User: The target is a bacterial HTH domain-containing protein.
Target sequence: MDRPTTRVLAALELLQTQGRISGSELARKLDVDVRTVRRYIGILEELGIPITADRGRFGGYALVAGFKLPPMMFTDDEALALSVGLLAARSLGLADAAPSIASAQAKLERVMPVRLNRRLRAIDETVALDL
Starting minibinder sequence: SYEEFLDSLNLEELKLWVDSKIFYAELSKEDPESEIIAAIANAASNFIFFKAANGIISKEEAIKKLEEFFKELKEVKEKGGSKKEKLEVIVKYI

Backbone model:
């Protein structure tokens, strides 16, 4: 199945993790041709992602130094990160609204699978004990 | 699936989402507490799309919520709002 946005985002991930990478290496890792890689780079630039492109045998594409985006996928790990982040904010006194944090965690629990909710509750208990 | 939802976005919707990610990255650099706030904001915005990907809300509702969330959070930051005020906005959209 062709998933153009997902492949564009996979290209972005490679740029973030691999530093400077050639168009041919991107094509190989993404299983597309080099012309398609150029198209993905153009889309990323249109989205406002700052990419440098250098010619020559040591050239390739790189993100501008210091540019990094936070995670774009929502997985079990991102659900856990959200729960941990809310607990950390509460423990640091950043939110006097403990009821608001509890409400947010309840909303998260309503939409997550049972197996993940067990992990979320275990993390809540562990972080509370460490404080 | 979440990937199928992302593939459904047109360029304007994708740009909105990428712009929000750039904003969270900038917020994260201000200090260690802002790094925590930015991480929560990022996860909350992904959760909006996750709900749409799972049919809990429509795609149109998810895009509108992301627009409102990003606008409201930007306004709080631009007016010099506290980290508490930023967190209150984030929790509102979870």
């Amino acid at each position: 199945m062709d998933r153009p946005t997902t492949r564009v985002l996979a290209a972005l991930e490679l740029l973030q993790t691999q530093g400077r990478i050639s168009g041919s290496e991107l094509a190989r890792k993404l299983d597309v041709d080099v012309r398609t890689v150029r198209r993905y780079i153009g889309i990323l630039e249109e989205l406002g992602i700052p990419i440098t492109a250098d010619r020559g045998r040591f050239g390739g594409y790189a993100l501008v130094a210091g540019f990094k985006l936070p995670p774009m996928m929502f997985t079990d790990d991102e659900a856990l990160a959200l729960s941990v982040g809310l607990l950390a904010a509460r423990s640091l006194g950043l939110a006097d609204a403990a009821p608001s944090i509890a409400s947010a965690q309840a909303k998260l629990e309503r939409v997550m699978p049972v197996r993940l909710n067990r992990r979320l509750r275990a993390i809540d208990e562990t972080v509370a004990l460490d404080l | 699936s979440y990937e199928e939802f992302l593939d459904s976005l047109n360029l304007e919707e994708l740009k909105l989402w990428v712009d929000s990610k750039i904003f969270y990255a900038e917020l994260s650099k201000e200090d260690p507490e802002s790094e925590i706030i930015a991480a929560i904001a990022n996860a909350a915005s992904n959760f909006i799309f996750f709900k749409a990907a799972n049919g809990i809300i429509s795609k149109e509702e998810a895009i509108k919520k992301l627009e409102e969330f990003f606008k409201e959070l930007k306004e709080v930051k631009e007016k010099g709002g506290s980290k508490k005020e930023k967190l209150e906005v984030i929790v509102k959209y979870i």

Expert: All structures and binding outcomes here are computational predictions, and none has been measured.

User: What does Leu14Asp do in the binder's second helix?

Expert: It causes a large predicted loss. Leu14 rests against the target's Thr5 and Leu47, whereas the mutant cannot be placed reliably on the target. Burying a charge beside a leucine is probably too costly.

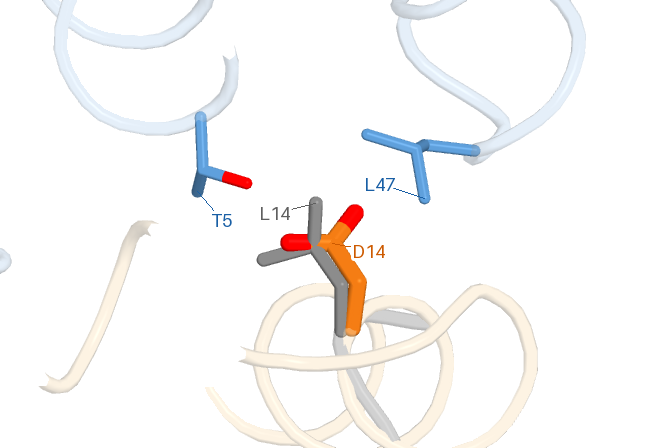
Leu14Asp overlaid on the earlier pose near target Thr5 and Leu47, with the old side chain gray, the new one orange and target residues blue. These views use one predicted model apiece and draw its polar contacts as dashes; some don't hold up in repeat predictions, and the text doesn't count them.

User: And Leu14Phe?

Expert: This gives a predicted loss. The ring keeps target Thr5 and Leu47 and also reaches Val8 and Leu9, while binder Leu6 leaves target Met73. The added contacts don't explain the result, though the ring may be too bulky.

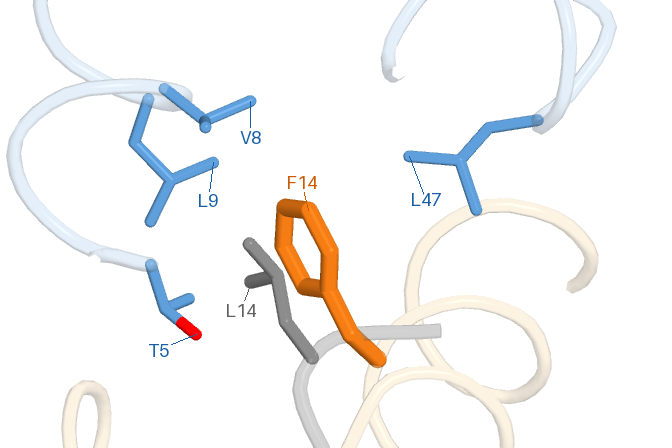
Leu14Phe with target Thr5, Val8, Leu9 and Leu47.

User: What about Ser8Thr, in the first helix?

Expert: A predicted gain makes this the best design so far. Neither side chain touches the target consistently. Binder Phe50 newly meets target Val111, but any link to the substitution is indirect and unclear.

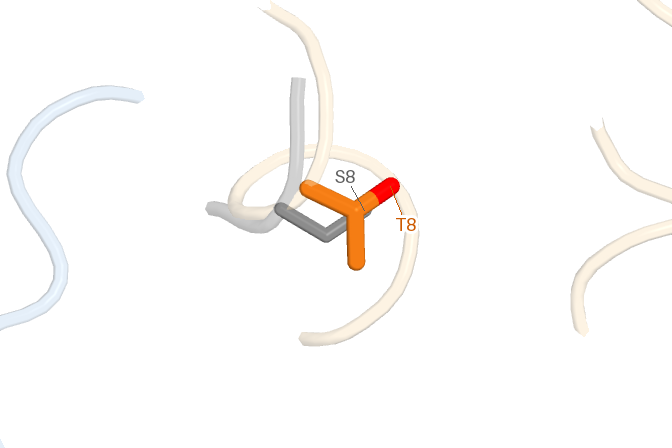
Ser8Thr, with no target residue close enough to draw.

User: With Thr8 kept, how do Leu6Trp and Leu87Trp fare together?

Expert: The pair brings a predicted loss. In the first helix, position 6 trades target Met73 for Leu9. In the fifth, Trp87 keeps target Ala89 and Leu94 and adds Gly85. Binder Tyr2 also loses its hydrogen bond to the target's Met72 backbone, bonding to Phe74's instead. The bulky rings may disturb the fit, but neither can be blamed individually.

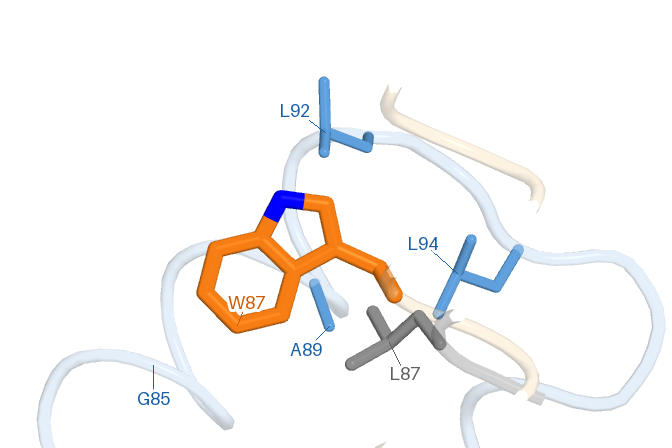
Leu87Trp with target Gly85, Ala89, Leu92 and Leu94.

User: What happens with Lys21Arg, in the second helix?

Expert: The predicted loss is large. Lys21 lies along target Pro70 and Met72 and donates a hydrogen bond to the Pro71 backbone. Arginine keeps the nonpolar contacts but loses that bond, suggesting that positive charge alone is not enough.

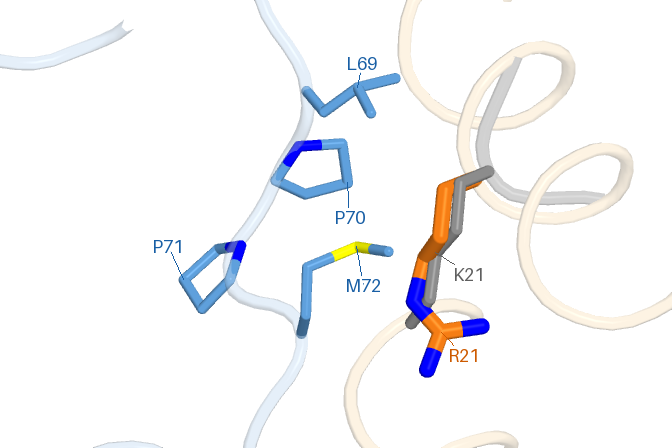
Lys21Arg with target Leu69, Pro70, Pro71 and Met72.

User: How about Asn46Val, in the third helix?

Expert: That is a predicted loss. Asn46 hydrogen-bonds to the backbone of target Pro71 and Met73 and touches Phe74. Valine contacts Phe74 and Leu82, but its side chain cannot form hydrogen bonds, and the binder shifts. The amide probably helps fix the binder against this target loop.

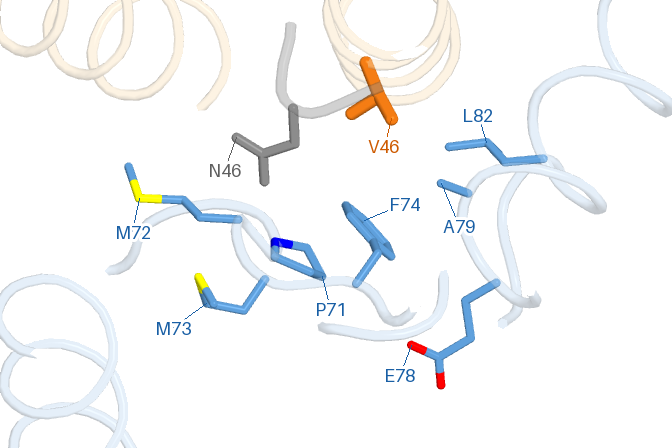
Asn46Val with target Pro71 to Phe74, Glu78, Ala79 and Leu82.

User: What does Tyr2Phe do, at the start of the first helix?

Expert: It leads to a predicted loss. The ring still sits against target Met73 and Phe74, but the hydrogen bond to the Met72 backbone disappears. Since only the hydroxyl is removed, that bond likely matters.

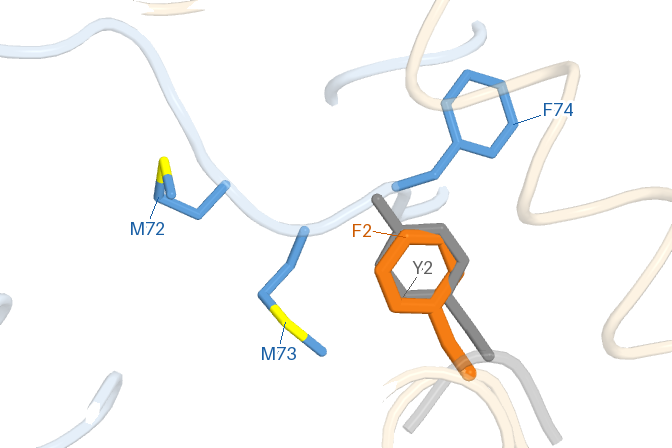
Tyr2Phe with target Met72, Met73 and Phe74.

User: And Asn46Phe?

Expert: A large loss is predicted. Phenylalanine reaches target Phe74, Ala79 and Leu82 but gives up the backbone hydrogen bonds. The binder moves, and its Tyr2 comes away from target Met73 and Phe74. More nonpolar surface seems a poor replacement for the amide.

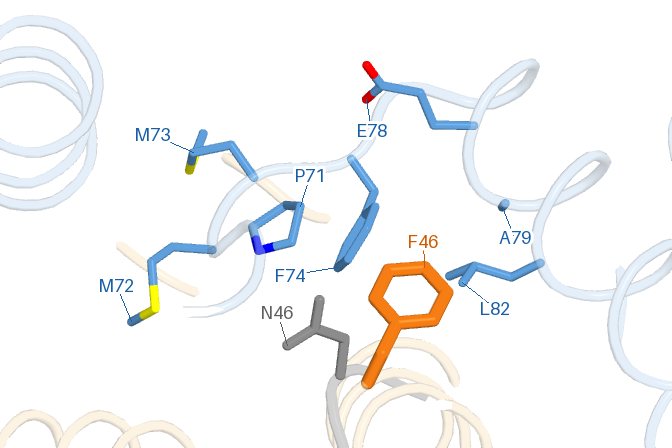
Asn46Phe with target Pro71 to Phe74, Glu78, Ala79 and Leu82.

User: What about Tyr24Trp with Ala43Gly?

Expert: Together they yield a predicted gain and become the best design so far. Trp24, in the second helix, touches target Pro70 as tyrosine did. Ala43, in the third, rested on target Leu82, whereas glycine only grazes Leu82 and Phe74. Binder Ile36, Ile37 and Ile40 gain contacts with target Ala88, Leu94 and Leu82, respectively. The third helix may settle closer, but the two substitutions' contributions cannot be separated.

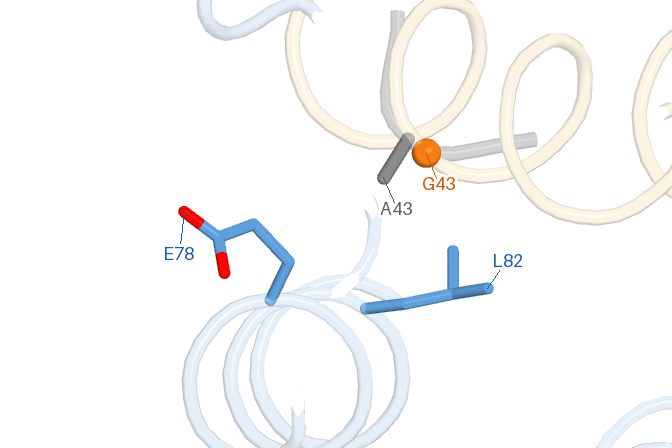
Ala43Gly with target Glu78 and Leu82.

User: Carrying both forward, what does Asn42Trp do in the third helix?

Expert: It produces a large predicted loss. Asn42 touches target Pro70 and hydrogen-bonds to the Pro71 backbone, while the mutant has no dependable binding arrangement. Tryptophan probably crowds a spot suited to a small polar group.

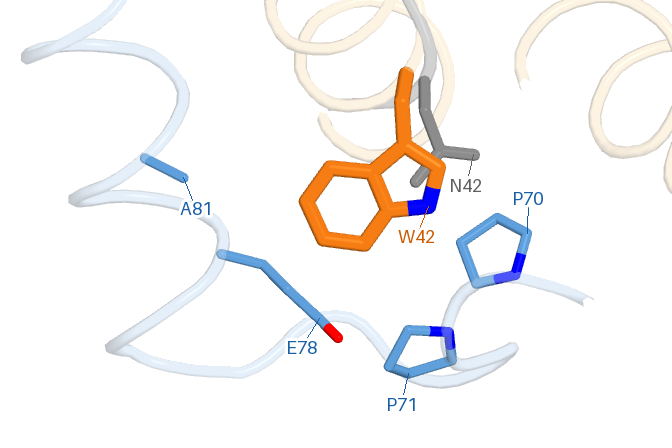
Asn42Trp with target Pro70, Pro71, Glu78 and Ala81.

User: How does Lys84Glu fare in the fifth helix?

Expert: Predicted binding is about unchanged, so Lys84 stays. Lysine touches target Leu94 and forms a salt bridge with Asp96. Glutamate touches Leu94 and Ala95 and hydrogen-bonds to the Asp96 backbone, despite the nearby like charge. The salt bridge appears dispensable.

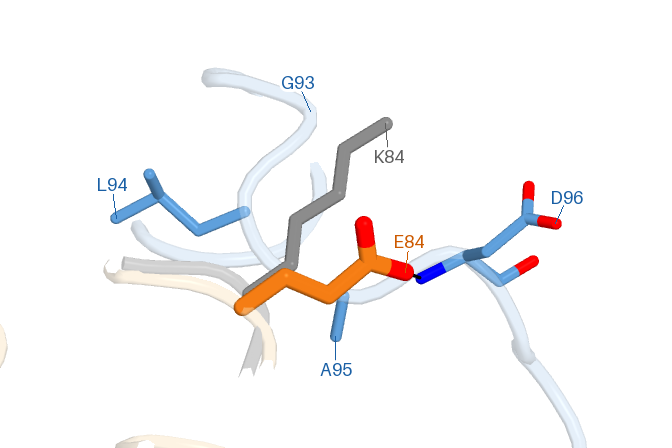
Lys84Glu with target Gly93, Leu94, Ala95 and Asp96.

User: What about Lys21Phe?

Expert: The result is a large predicted loss. The ring covers target Pro70, Pro71 and Met72 but cannot hydrogen-bond to the Pro71 backbone. Binder Tyr2 also loses its bond to target Met72. As with arginine, nonpolar contact apparently cannot replace lysine's well-placed donor.

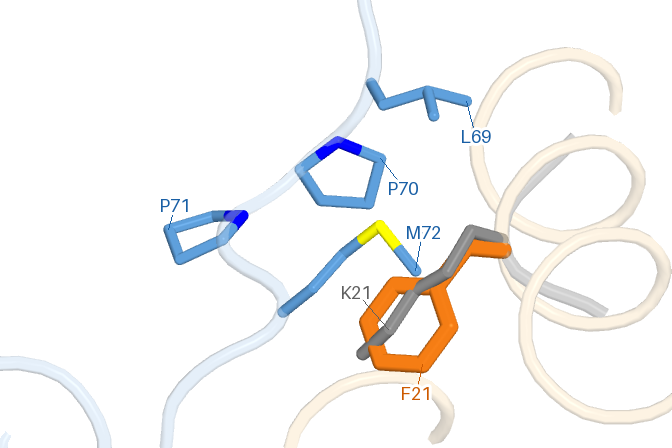
Lys21Phe with target Leu69, Pro70, Pro71 and Met72.

User: And Tyr2Arg?

Expert: This mutant shows a large predicted loss. Arginine keeps target Met73 but loses both the Phe74 contact and the Met72 hydrogen bond. Alongside the milder loss with phenylalanine, this suggests that ring and hydroxyl each contribute.

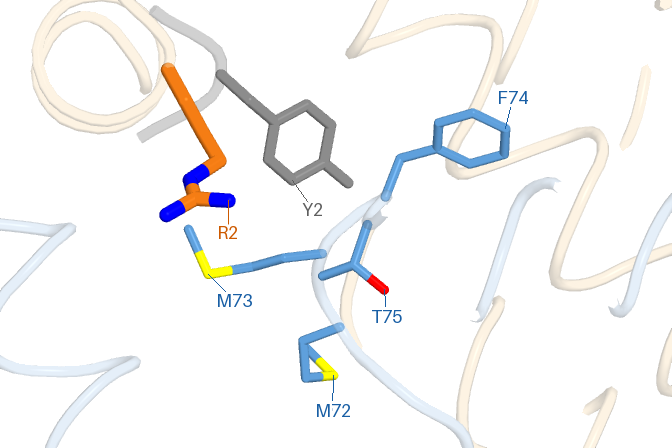
Tyr2Arg with target Met72, Met73, Phe74 and Thr75.

User: What does Ile94Met do at the binder's C-terminus?

Expert: It gives a predicted gain and is now the best design so far. Methionine retains isoleucine's contacts with target Leu86 and Ala104 and adds Leu82. Binder Leu87 and Val91 also pick up target Ile101 and Ala104, respectively. A flexible, unbranched chain may fit better between these target helices.

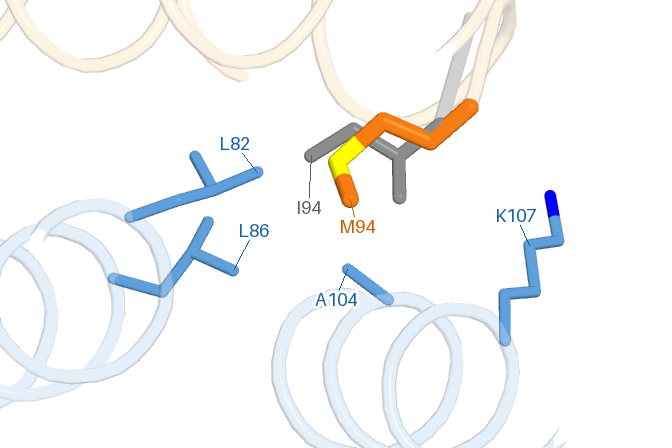
Ile94Met with target Leu82, Leu86, Ala104 and Lys107.

User: With Met94 in place, what about Asp7Ala and Leu9Ile?

Expert: There is little predicted change, and neither is kept. Asp7, in the first helix, hydrogen-bonds to target Thr5 and Thr6, while alanine merely brushes Thr6. In the following loop, binder position 9 goes from grazing target Thr5 to bonding with it through the binder's backbone. That might compensate, or Asp7's bonds may matter little.

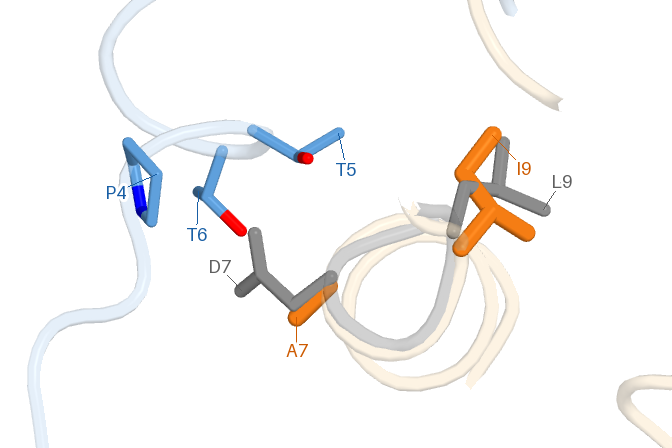
Asp7Ala and Leu9Ile with target Pro4, Thr5 and Thr6.

User: How does Asn46Val fare in this background?

Expert: Here the predicted loss is large. Valine again removes the amide that bonds to target Pro71 and Met73, and this time no reliable complex emerges. Why the penalty grows is unclear.

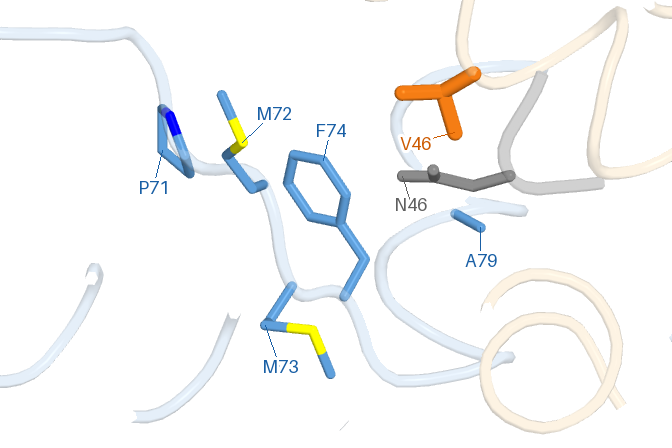
Asn46Val with target Pro71 to Phe74 and Ala79.

User: What about Leu9Ala with Lys21Gln?

Expert: They bring a large predicted loss, leaving the binder's placement uncertain. Binder Leu9 only skimmed target Thr5, whereas Lys21 lay along target Leu69, Pro70 and Met72 and bonded to Pro71. The other Lys21 mutants make the shorter, neutral glutamine the likelier cause, though it is not isolated here.

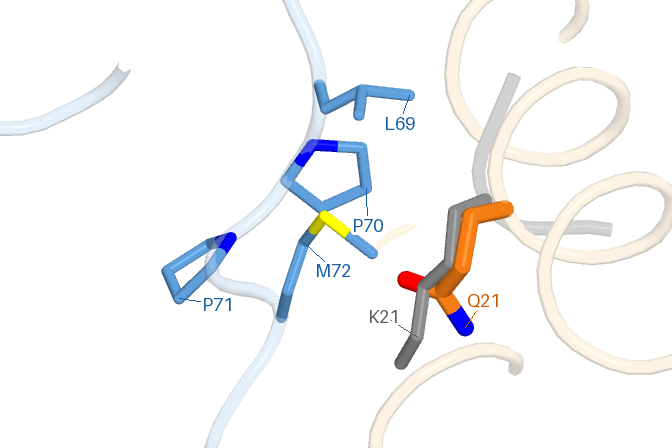
Lys21Gln with target Leu69, Pro70, Pro71 and Met72.

User: And Asn46Asp with Phe47Val, neighbors in the third helix?

Expert: A large predicted loss follows. Aspartate still touches target Phe74 but lacks the amide donor, and the bonds to Pro71 and Met73 vanish. Valine also keeps Phe74 but falls short of target Leu108 and Val111, which Phe47 reached. Either substitution, or both, could be responsible.

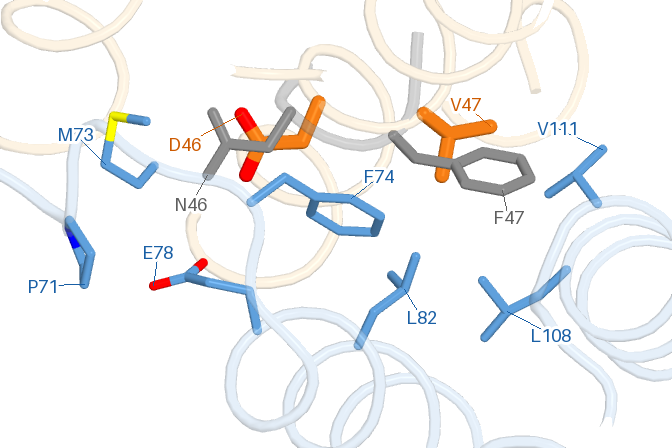
Asn46Asp and Phe47Val with target Pro71, Met73, Phe74, Glu78, Leu82, Leu108 and Val111.

User: Which design is best overall?

Expert: The one carrying Ser8Thr, Tyr24Trp, Ala43Gly and Ile94Met, which has a confidently modelled interface and a large predicted gain over the start.
Final sequence: SYEEFLDTLNLEELKLWVDSKIFWAELSKEDPESEIIAAIANGASNFIFFKAANGIISKEEAIKKLEEFFKELKEVKEKGGSKKEKLEVIVKYM

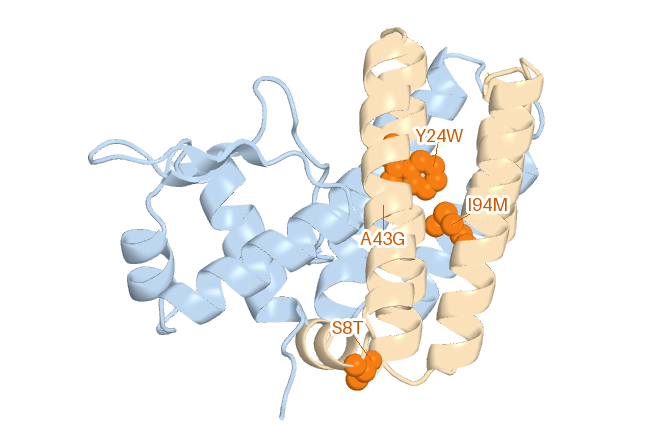
The final complex, with the target pale blue, the binder pale orange and side chains that differ from the start as orange spheres.

User: What does this target want from a binder?

Expert: The predictions favor precise hydrogen bonds to the target's loop backbone from Pro71 to Met73, supplied by binder Tyr2, Lys21, Asn42 and Asn46. Every mutant altering one of these shows a predicted loss, even with similar chemistry.

Around that loop, they favor well-fitted nonpolar side chains: binder Leu14 against target Thr5 and Leu47, Met94 against target Leu82, Leu86 and Ala104, and probably Phe47 against target Phe74, Leu108 and Val111. Binder Trp24 and Gly43 are favored as a pair, and Thr8 for unclear reasons. The Lys84 salt bridge seems optional.

They disfavor a negative charge at binder position 14, large rings at 14, 21, 42 or 46, paired tryptophans at 6 and 87, and trading the loop's hydrogen bonds for extra hydrophobic contact.